# Editing a minibinder against a helix-turn-helix regulator

A surface crowded with arginine and lysine poses a chemical problem: its side chains are charged, flexible and well hydrated, and a binder must compensate for the water it displaces. The site considered here, on a helix-turn-helix transcriptional regulator from Azonexaceae, was such a surface. All structures and outcomes below were computed, and none was tested by experiment.

Target sequence: MTNNFLPETGFVREAQIIGRRGVTEEEAAHNREQIAKAVAAGDKKAISRARNKPTRARPPLPGVVPFSRCTWWNGVRSGKYPQPVKLGPNITAWRVEDIRALIDSIA

Starting minibinder, 93 residues: SEEERKREEEKKLAKEAVEIALEKVEFIEEAEDDDDVNQIAANFKEDIRDLLDENPELDPSNIFEEIEKRTEEIDKDDDSSPYLEFLWMQVEF

Structure prediction before any mutation:
Amino acid sequence: MTNNFLPETGFVREAQIIGRRGVTEEEAAHNREQIAKAVAAGDKKAISRARNKPTRARPPLPGVVPFSRCTWWNGVRSGKYPQPVKLGPNITAWRVEDIRALIDSIA
Amino acid sequence: SEEERKREEEKKLAKEAVEIALEKVEFIEEAEDDDDVNQIAANFKEDIRDLLDENPELDPSNIFEEIEKRTEEIDKDDDSSPYLEFLWMQVEF
């Protein structure tokens, strides 16, 4: 059971473990339109909120375990899943070895 | 007095800055990718810079002092505390 989505060594981020839904071109275009409308209205609060959403399409990532974000973090907090390493402020990653060990224990 | 007016304005600005930060925390918690978090942090830095630039007569040190007091009250009861600390580290007062 070798998982080709993981590097051989190093660290992985949350999205590489549990996946992400991605952003379609339709969603990205909608978000860009919302920014443009807020700018045209001169509404500083609306501009600030609109700019926080992704404006570029990106494909989904399948992840390597079939857990929701909620399930994953509940397991991390309880100690069921490996503890992360902080690579910087709010930059959270896991050692690949720990993720491989988790996957092996499930299989 | 002008001193009292400035202190009241500094408190108002600190409150507004904290409200912006808390809203950004909501977006960070919903983010599904590191790129989204990085973008939100950059937007936060810009929003606070704009806020300060619009009030150049106010003392950033006084504003940050009030921000710290308000943030400490939030940290007592809120799991969002690490995200708030992360956001404040993006800003140079």
């Amino acid at each position: 059971m070798t998982n080709n989505f993981l590097p051989e060594t190093g660290f992985v981020r949350e999205a590489q473990i549990i996946g992400r839904r991605g952003v379609t071109e339709e969603e990205a275009a909608h978000n860009r339109e919302q920014i443009a409308k807020a700018v045209a209205a001169g509404d500083k609060k609306a501009i600030s909120r609109a700019r926080n959403k992704p404006t570029r399409a990106r494909p989904p990532l399948p992840g390597v375990v079939p857990f929701s974000r909620c399930t994953w973090w509940n397991g991390v907090r309880s100690g069921k899943y490996p503890q992360p390493v902080k690579l910087g402020p709010n930059i959270t990653a896991w050692r690949v070895e720990d993720i491989r060990a988790l996957i092996d224990s499930i299989a | 007095s002008e001193e009292e007016r400035k202190r009241e304005e500094e408190k108002k600005l600190a409150k507004e800055a904290v409200e912006i930060a808390l809203e950004k925390v909501e977006f960070i918690e919903e983010a599904e990718d590191d790129d989204d978090v990085n973008q939100i942090a950059a937007n936060f830095k810009e929003d606070i810079r704009d806020l300060l630039d619009e009030n150049p007569e106010l003392d950033p040190s006084n504003i940050f002092e009030e921000i710290e007091k308000r943030t400490e009250e939030i940290d007592k009861d809120d799991d969002s505390s690490p995200y708030l600390e992360f956001l404040w580290m993006q800003v140079e007062f």

The starting binder met the target through helix 1, helix 2 and the loop between them. Each step edited the best design so far, called the parent.

## Step 1: Q39->H and Y83->W

Binder Q39, in helix 2, grazed target R51, while Y83, in helix 4, had no lasting contact. The pair was predicted to be harmful and was dropped. The variant could not be placed reliably, leaving the cause unclear.

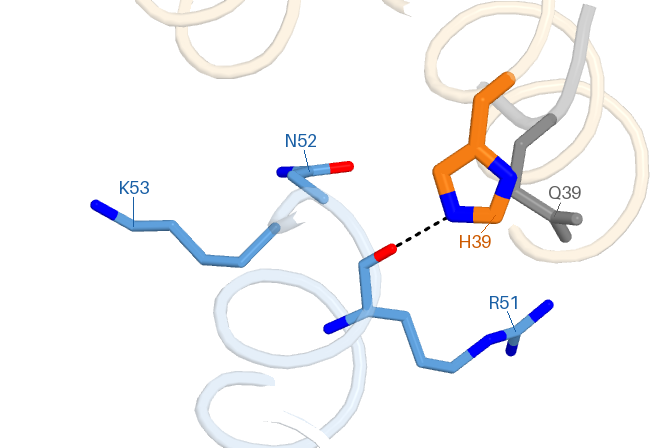
Q39->H beside target R51, N52 and K53, with the old side chain gray, the new one orange and target residues blue. Throughout, dashed lines are the polar contacts of just the one model drawn; only those that persist from model to model count as bonds in the text.

## Step 2: E23->Y and E29->D

In binder helix 1, E23 lay against target R49 and formed a salt bridge with it, and E29 brushed target R69. Predicted affinity fell, and the parent stayed. No dependable pose emerged. Losing the salt bridge may have mattered, but the edits were not separated.

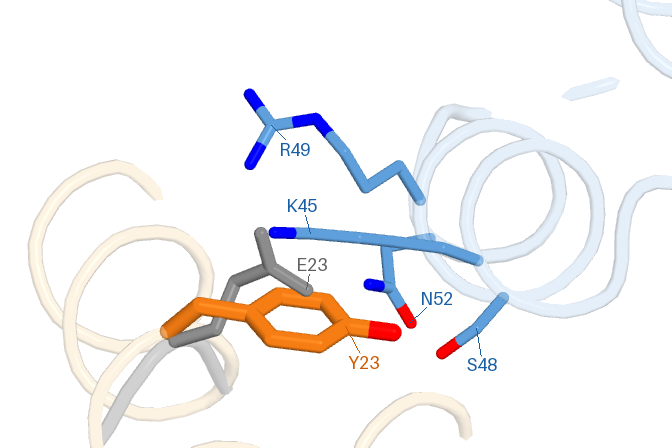
E23->Y overlaid on the parent's pose, with target K45, S48, R49 and N52.

## Step 3: D78->K and P82->M

Neither binder D78, in a loop, nor P82, in helix 4, touched the target consistently. The variant was a far better predicted binder and became the parent. K78 remained unengaged, but M82 settled against target W73 and R77. Binder D79 and Y83 reached target C70, and D79 hydrogen-bonded to target N74. Recruiting this partly nonpolar patch probably helped, although neither edit was tested alone.

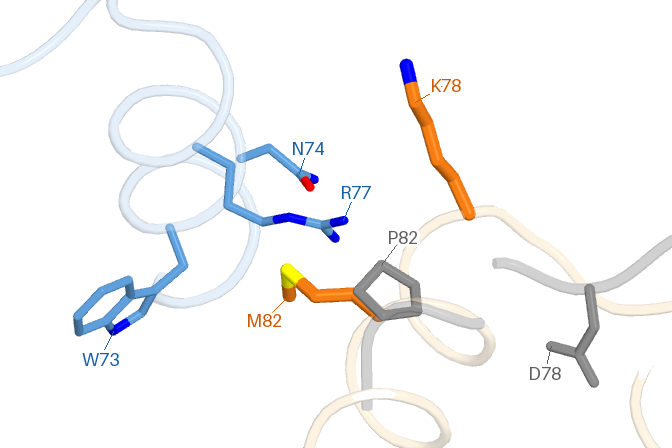
P82->M and D78->K with target W73, N74 and R77, the old binder overlaid on the new pose.

## Step 4: N38->K

Binder N38, in helix 2, rested on target N90 and hydrogen-bonded to its backbone. The edit was expected to hurt badly and was discarded. K38 kept those contacts but brought a positive charge near target R13, suggesting repulsion. The salt bridge from binder D33 to target R58 also disappeared.

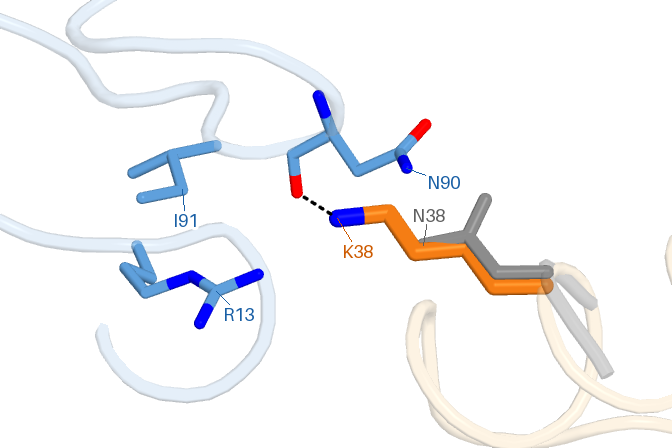
N38->K with target R13, N90 and I91.

## Step 5: I28->Y and N43->Q

Binder I28, in helix 1, skimmed target R69, while N43, in helix 2, hydrogen-bonded to target N52 and the R51 backbone. Predicted affinity fell sharply, so the parent was retained. Y28 contacted target R69 and C70, Q43 switched to target S48, and the pose shifted, separating binder F27 from target R49. The new contacts apparently did not repay the displacement.

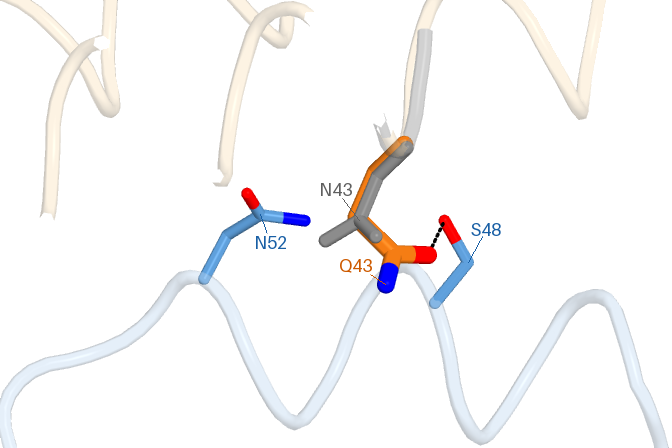
N43->Q with target S48 and N52, the old binder overlaid on the new pose.

## Step 6: E23->D and F86->M

Binder E23 paired with target R49, whereas F86, in helix 4, had no stable target partner. These edits were predicted to be helpful and were carried forward. The shorter D23 preserved the salt bridge, and M86 stayed unengaged. Binder D34 gained a bridge to target R69, but some packing on target C70 and W73 was lost, so the contacts did not clearly explain the gain.

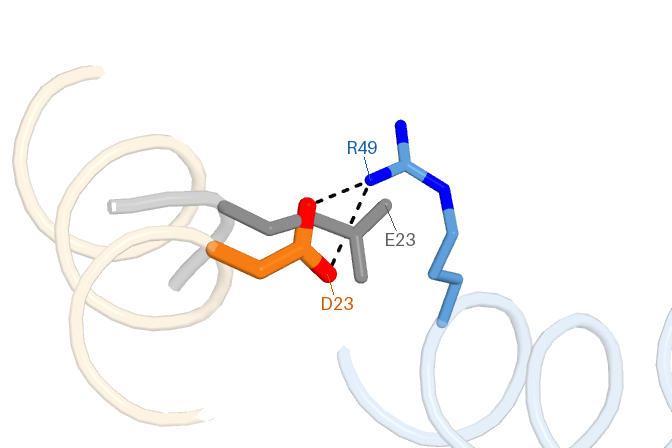
E23->D with target R49.

## Step 7: F27->V and D34->T

Binder F27, in helix 1, lay across target R49, N52 and K53. D34, in helix 2, formed salt bridges with target R13 and R69 and a backbone hydrogen bond to the like-charged target E14. The result, a much poorer predicted binder, was set aside. Its placement was uncertain, and either the lost ring or the lost charge could have been responsible.

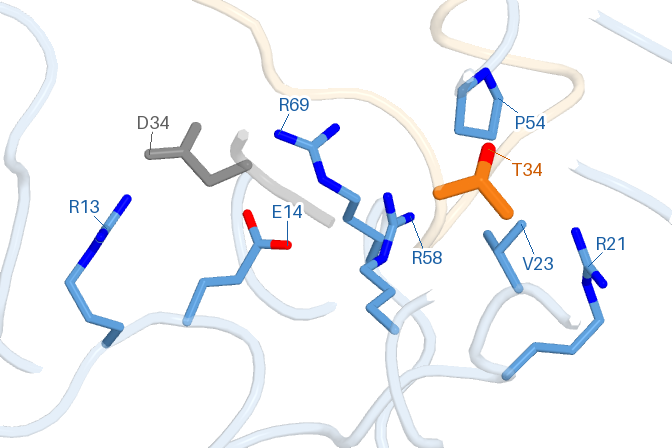
D34->T overlaid on the parent's pose, with target residues including R13, E14 and R69.

## Step 8: D47->K

In helix 2, binder D47 hydrogen-bonded to target S48 and paired with target R51. Reversing its charge was predicted to be very harmful, and the parent stood. No trustworthy pose resulted, but lysine was plausibly repelled by the basic target residues nearby.

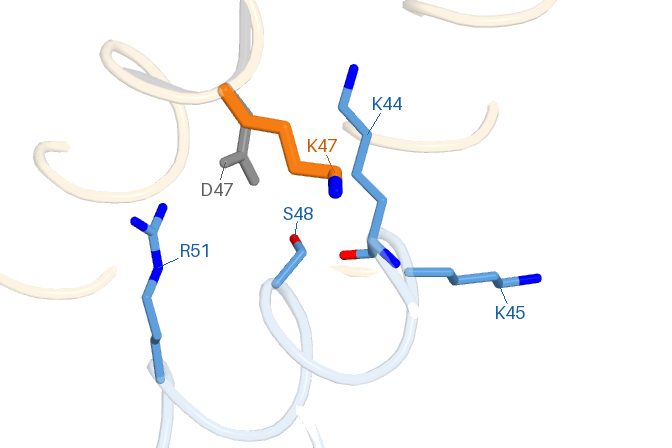
D47->K overlaid on the parent's pose, with target K44, K45, S48 and R51.

## Step 9: D35->N and E46->M

Binder D35 and E46, both in helix 2, formed salt bridges with target R13 and R51, respectively. A steep fall in predicted affinity ruled out the pair. The binding geometry was unresolved. Neutralizing both acids probably weakened attraction to the site, in unknown shares.

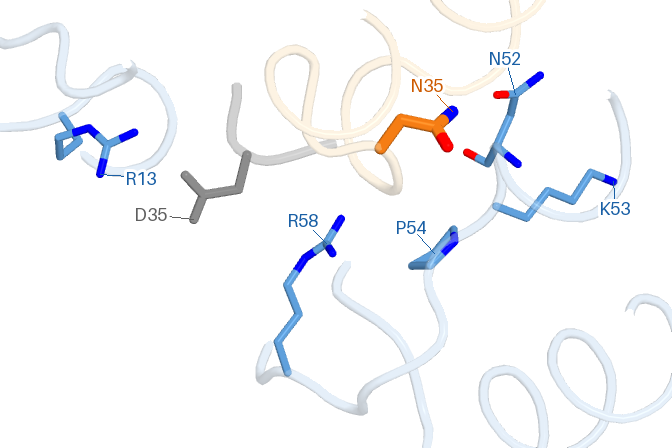
D35->N overlaid on the parent's pose, with target residues including R13, P54 and R58.

## Step 10: D34->S and E46->D

Binder D34 bridged target R13 and R69, and E46 paired with target R51. The edits were expected to hurt greatly and were not kept. D46 held its salt bridge, whereas S34 only hydrogen-bonded to target E14. Binder D33 and D35 also lost bridges to target R20 and R13, which suggested disruption centred on position 34.

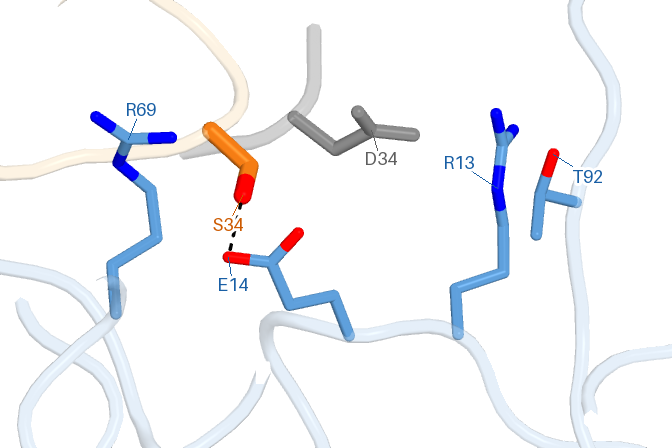
D34->S with target R13, E14, R69 and T92.

## Step 11: D33->Y and D34->R

Binder loop residue D33 formed salt bridges with target R20 and R58, as D34 did with target R13 and R69. This variant was a far poorer predicted binder and was rejected. It had no convincing pose. Putting an aromatic ring and a cation among arginines presumably spoiled the charge match.

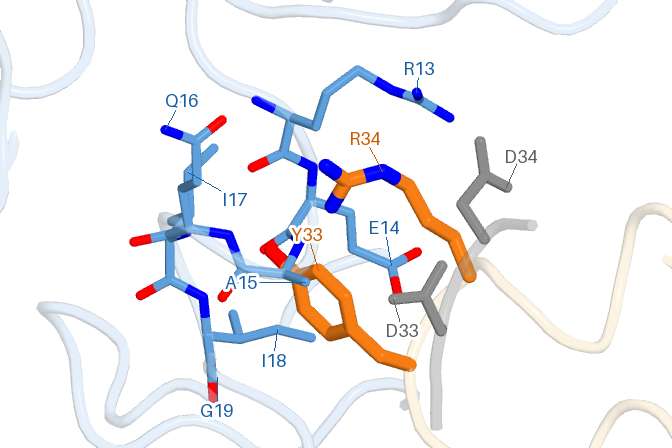
D34->R and D33->Y overlaid on the parent's pose, with target R13 through G19.

## Step 12: Y83->F

In this parent, binder Y83 hydrogen-bonded to target R69 from helix 4. Predicted affinity rose, and the edit was adopted. F83 nestled against target R69, C70 and W73, while the backbones of binder I28 and A31 gained hydrogen bonds to R69, which lost its bridge to binder D34. Removing the hydroxyl likely let the ring sit better on this patch.

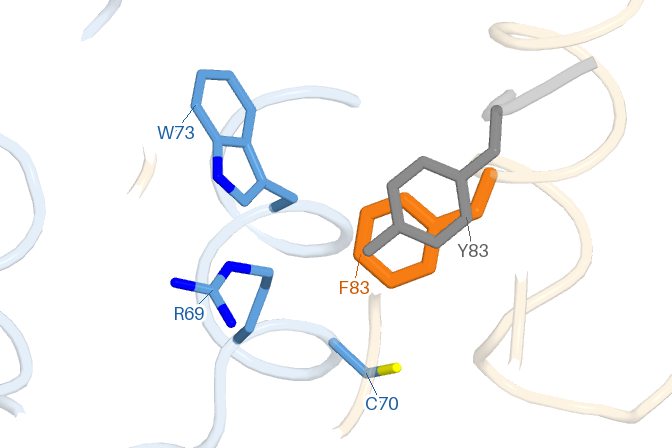
Y83->F with target R69, C70 and W73.

## Step 13: F27->Y and D47->H

Binder F27 covered target R49, N52 and K53, and D47 hydrogen-bonded to target S48. Together the edits were predicted to be strongly harmful, leaving the parent in place. H47 kept the hydrogen bond, but Y27 no longer lay on R49. That loss may have contributed, though histidine's bulk could not be excluded.

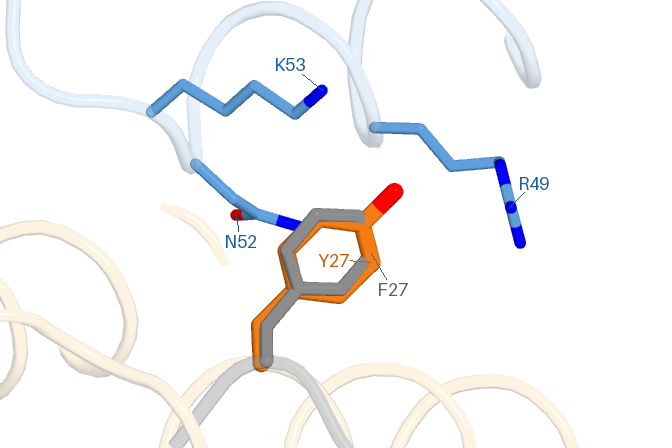
F27->Y with target R49, N52 and K53.

## Step 14: E32->K

Binder loop residue E32 fitted against target R20, G22, V23 and R58, hydrogen-bonding to the G22 backbone and pairing with R58. Lysine was expected to hurt severely and was not retained. K32 merely brushed target R69, and neighbouring contacts were lost, consistent with the arginines repelling it.

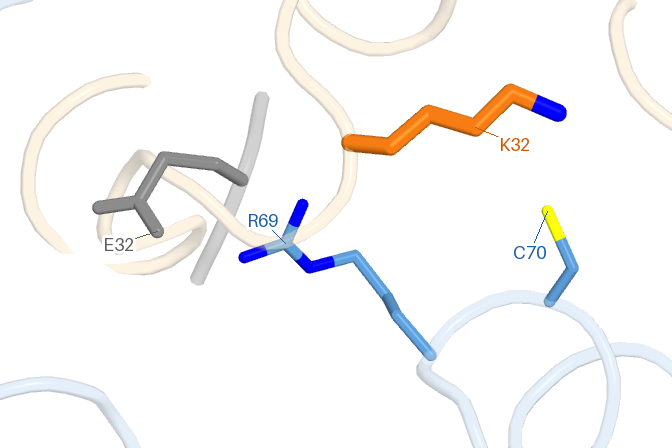
E32->K with target R69 and C70, the old binder overlaid on the new pose.

## Step 15: D34->N

Binder D34 still paired with target R13 and contacted target E14. Predicted affinity fell a long way, and aspartate stayed. The variant's contacts could not be assigned reliably. Because asparagine is nearly the same size, this single edit pointed to the charge as the important feature.

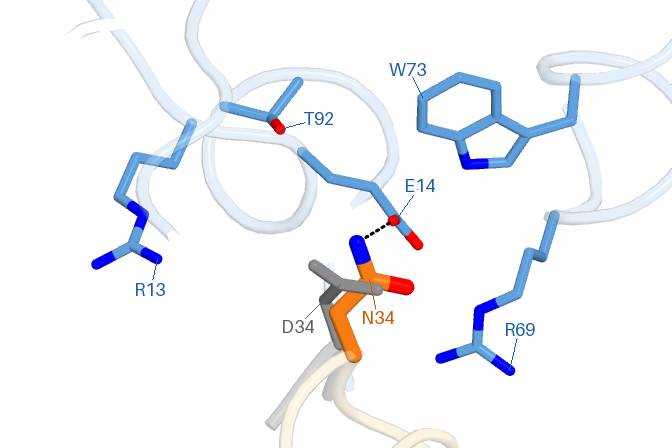
D34->N with target R13, E14, R69, W73 and T92.

## Step 16: D47->S

Binder D47 hydrogen-bonded to target S48 and had no salt bridge in this parent. The edit was predicted to be harmless but offered no clear gain, so the parent remained. S47 kept the bond, suggesting that a small polar group sufficed here.

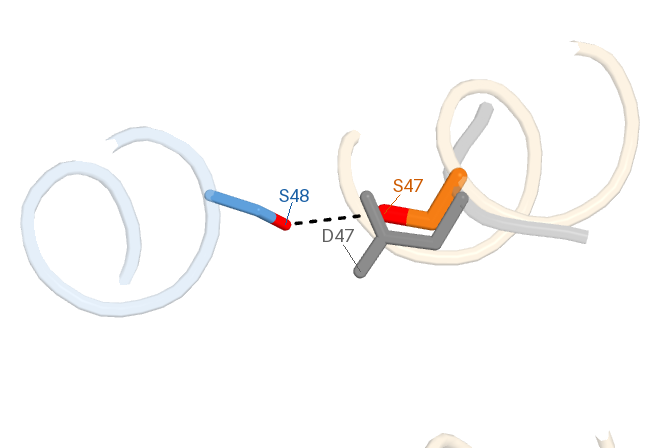
D47->S with target S48.

## Step 17: K24->Y and S80->R

Binder K24, in helix 1, hydrogen-bonded to target S48 and N52, while S80, in helix 4, lightly touched target C70. The pair gave a poorer predicted binder and was dropped. Both new residues kept those contacts, but binder F27 lost packing on target K53, as did D33 on target R20 and R58. The cost may therefore have been indirect.

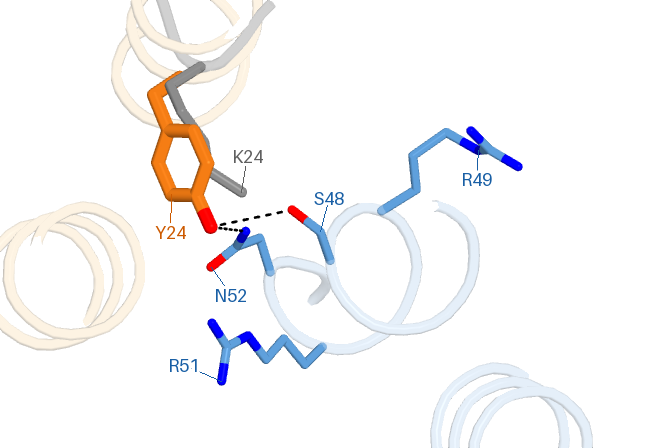
K24->Y with target S48, R49, R51 and N52.

## The design with E23->D, D78->K, P82->M, Y83->F and F86->M

The best design came from step 12 and was a far better predicted binder than the start, with a confidently modelled interface.

Final sequence: SEEERKREEEKKLAKEAVEIALDKVEFIEEAEDDDDVNQIAANFKEDIRDLLDENPELDPSNIFEEIEKRTEEIDKDKDSSMFLEMLWMQVEF

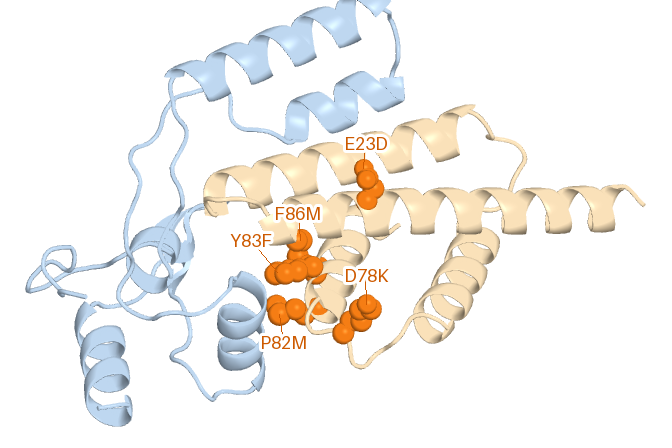
The final complex, with the target pale blue, the binder pale orange and side chains that differ from the start as orange spheres.

## What the predictions favored

The predictions favored an acidic stretch at binder positions 32 to 36, facing target R13, R20 and R58. Single edits gave the clearest support for E32 and D34, and even the amide analogue failed to replace the latter. Binder D23 and E46 added salt bridges to target R49 and R51. Phenylalanine at 27 and hydrogen bonds from K24 and N43 also appeared useful, although these positions were only changed in paired edits.

In helix 4, the favored designs placed nonpolar M82 and F83 on the target patch around C70 and W73. Binder position 47 accepted a small polar residue, either aspartate or serine. The changes to avoid, by these predictions, were lysine at binder positions 32, 38 or 47 and loss of the negative charge at 34.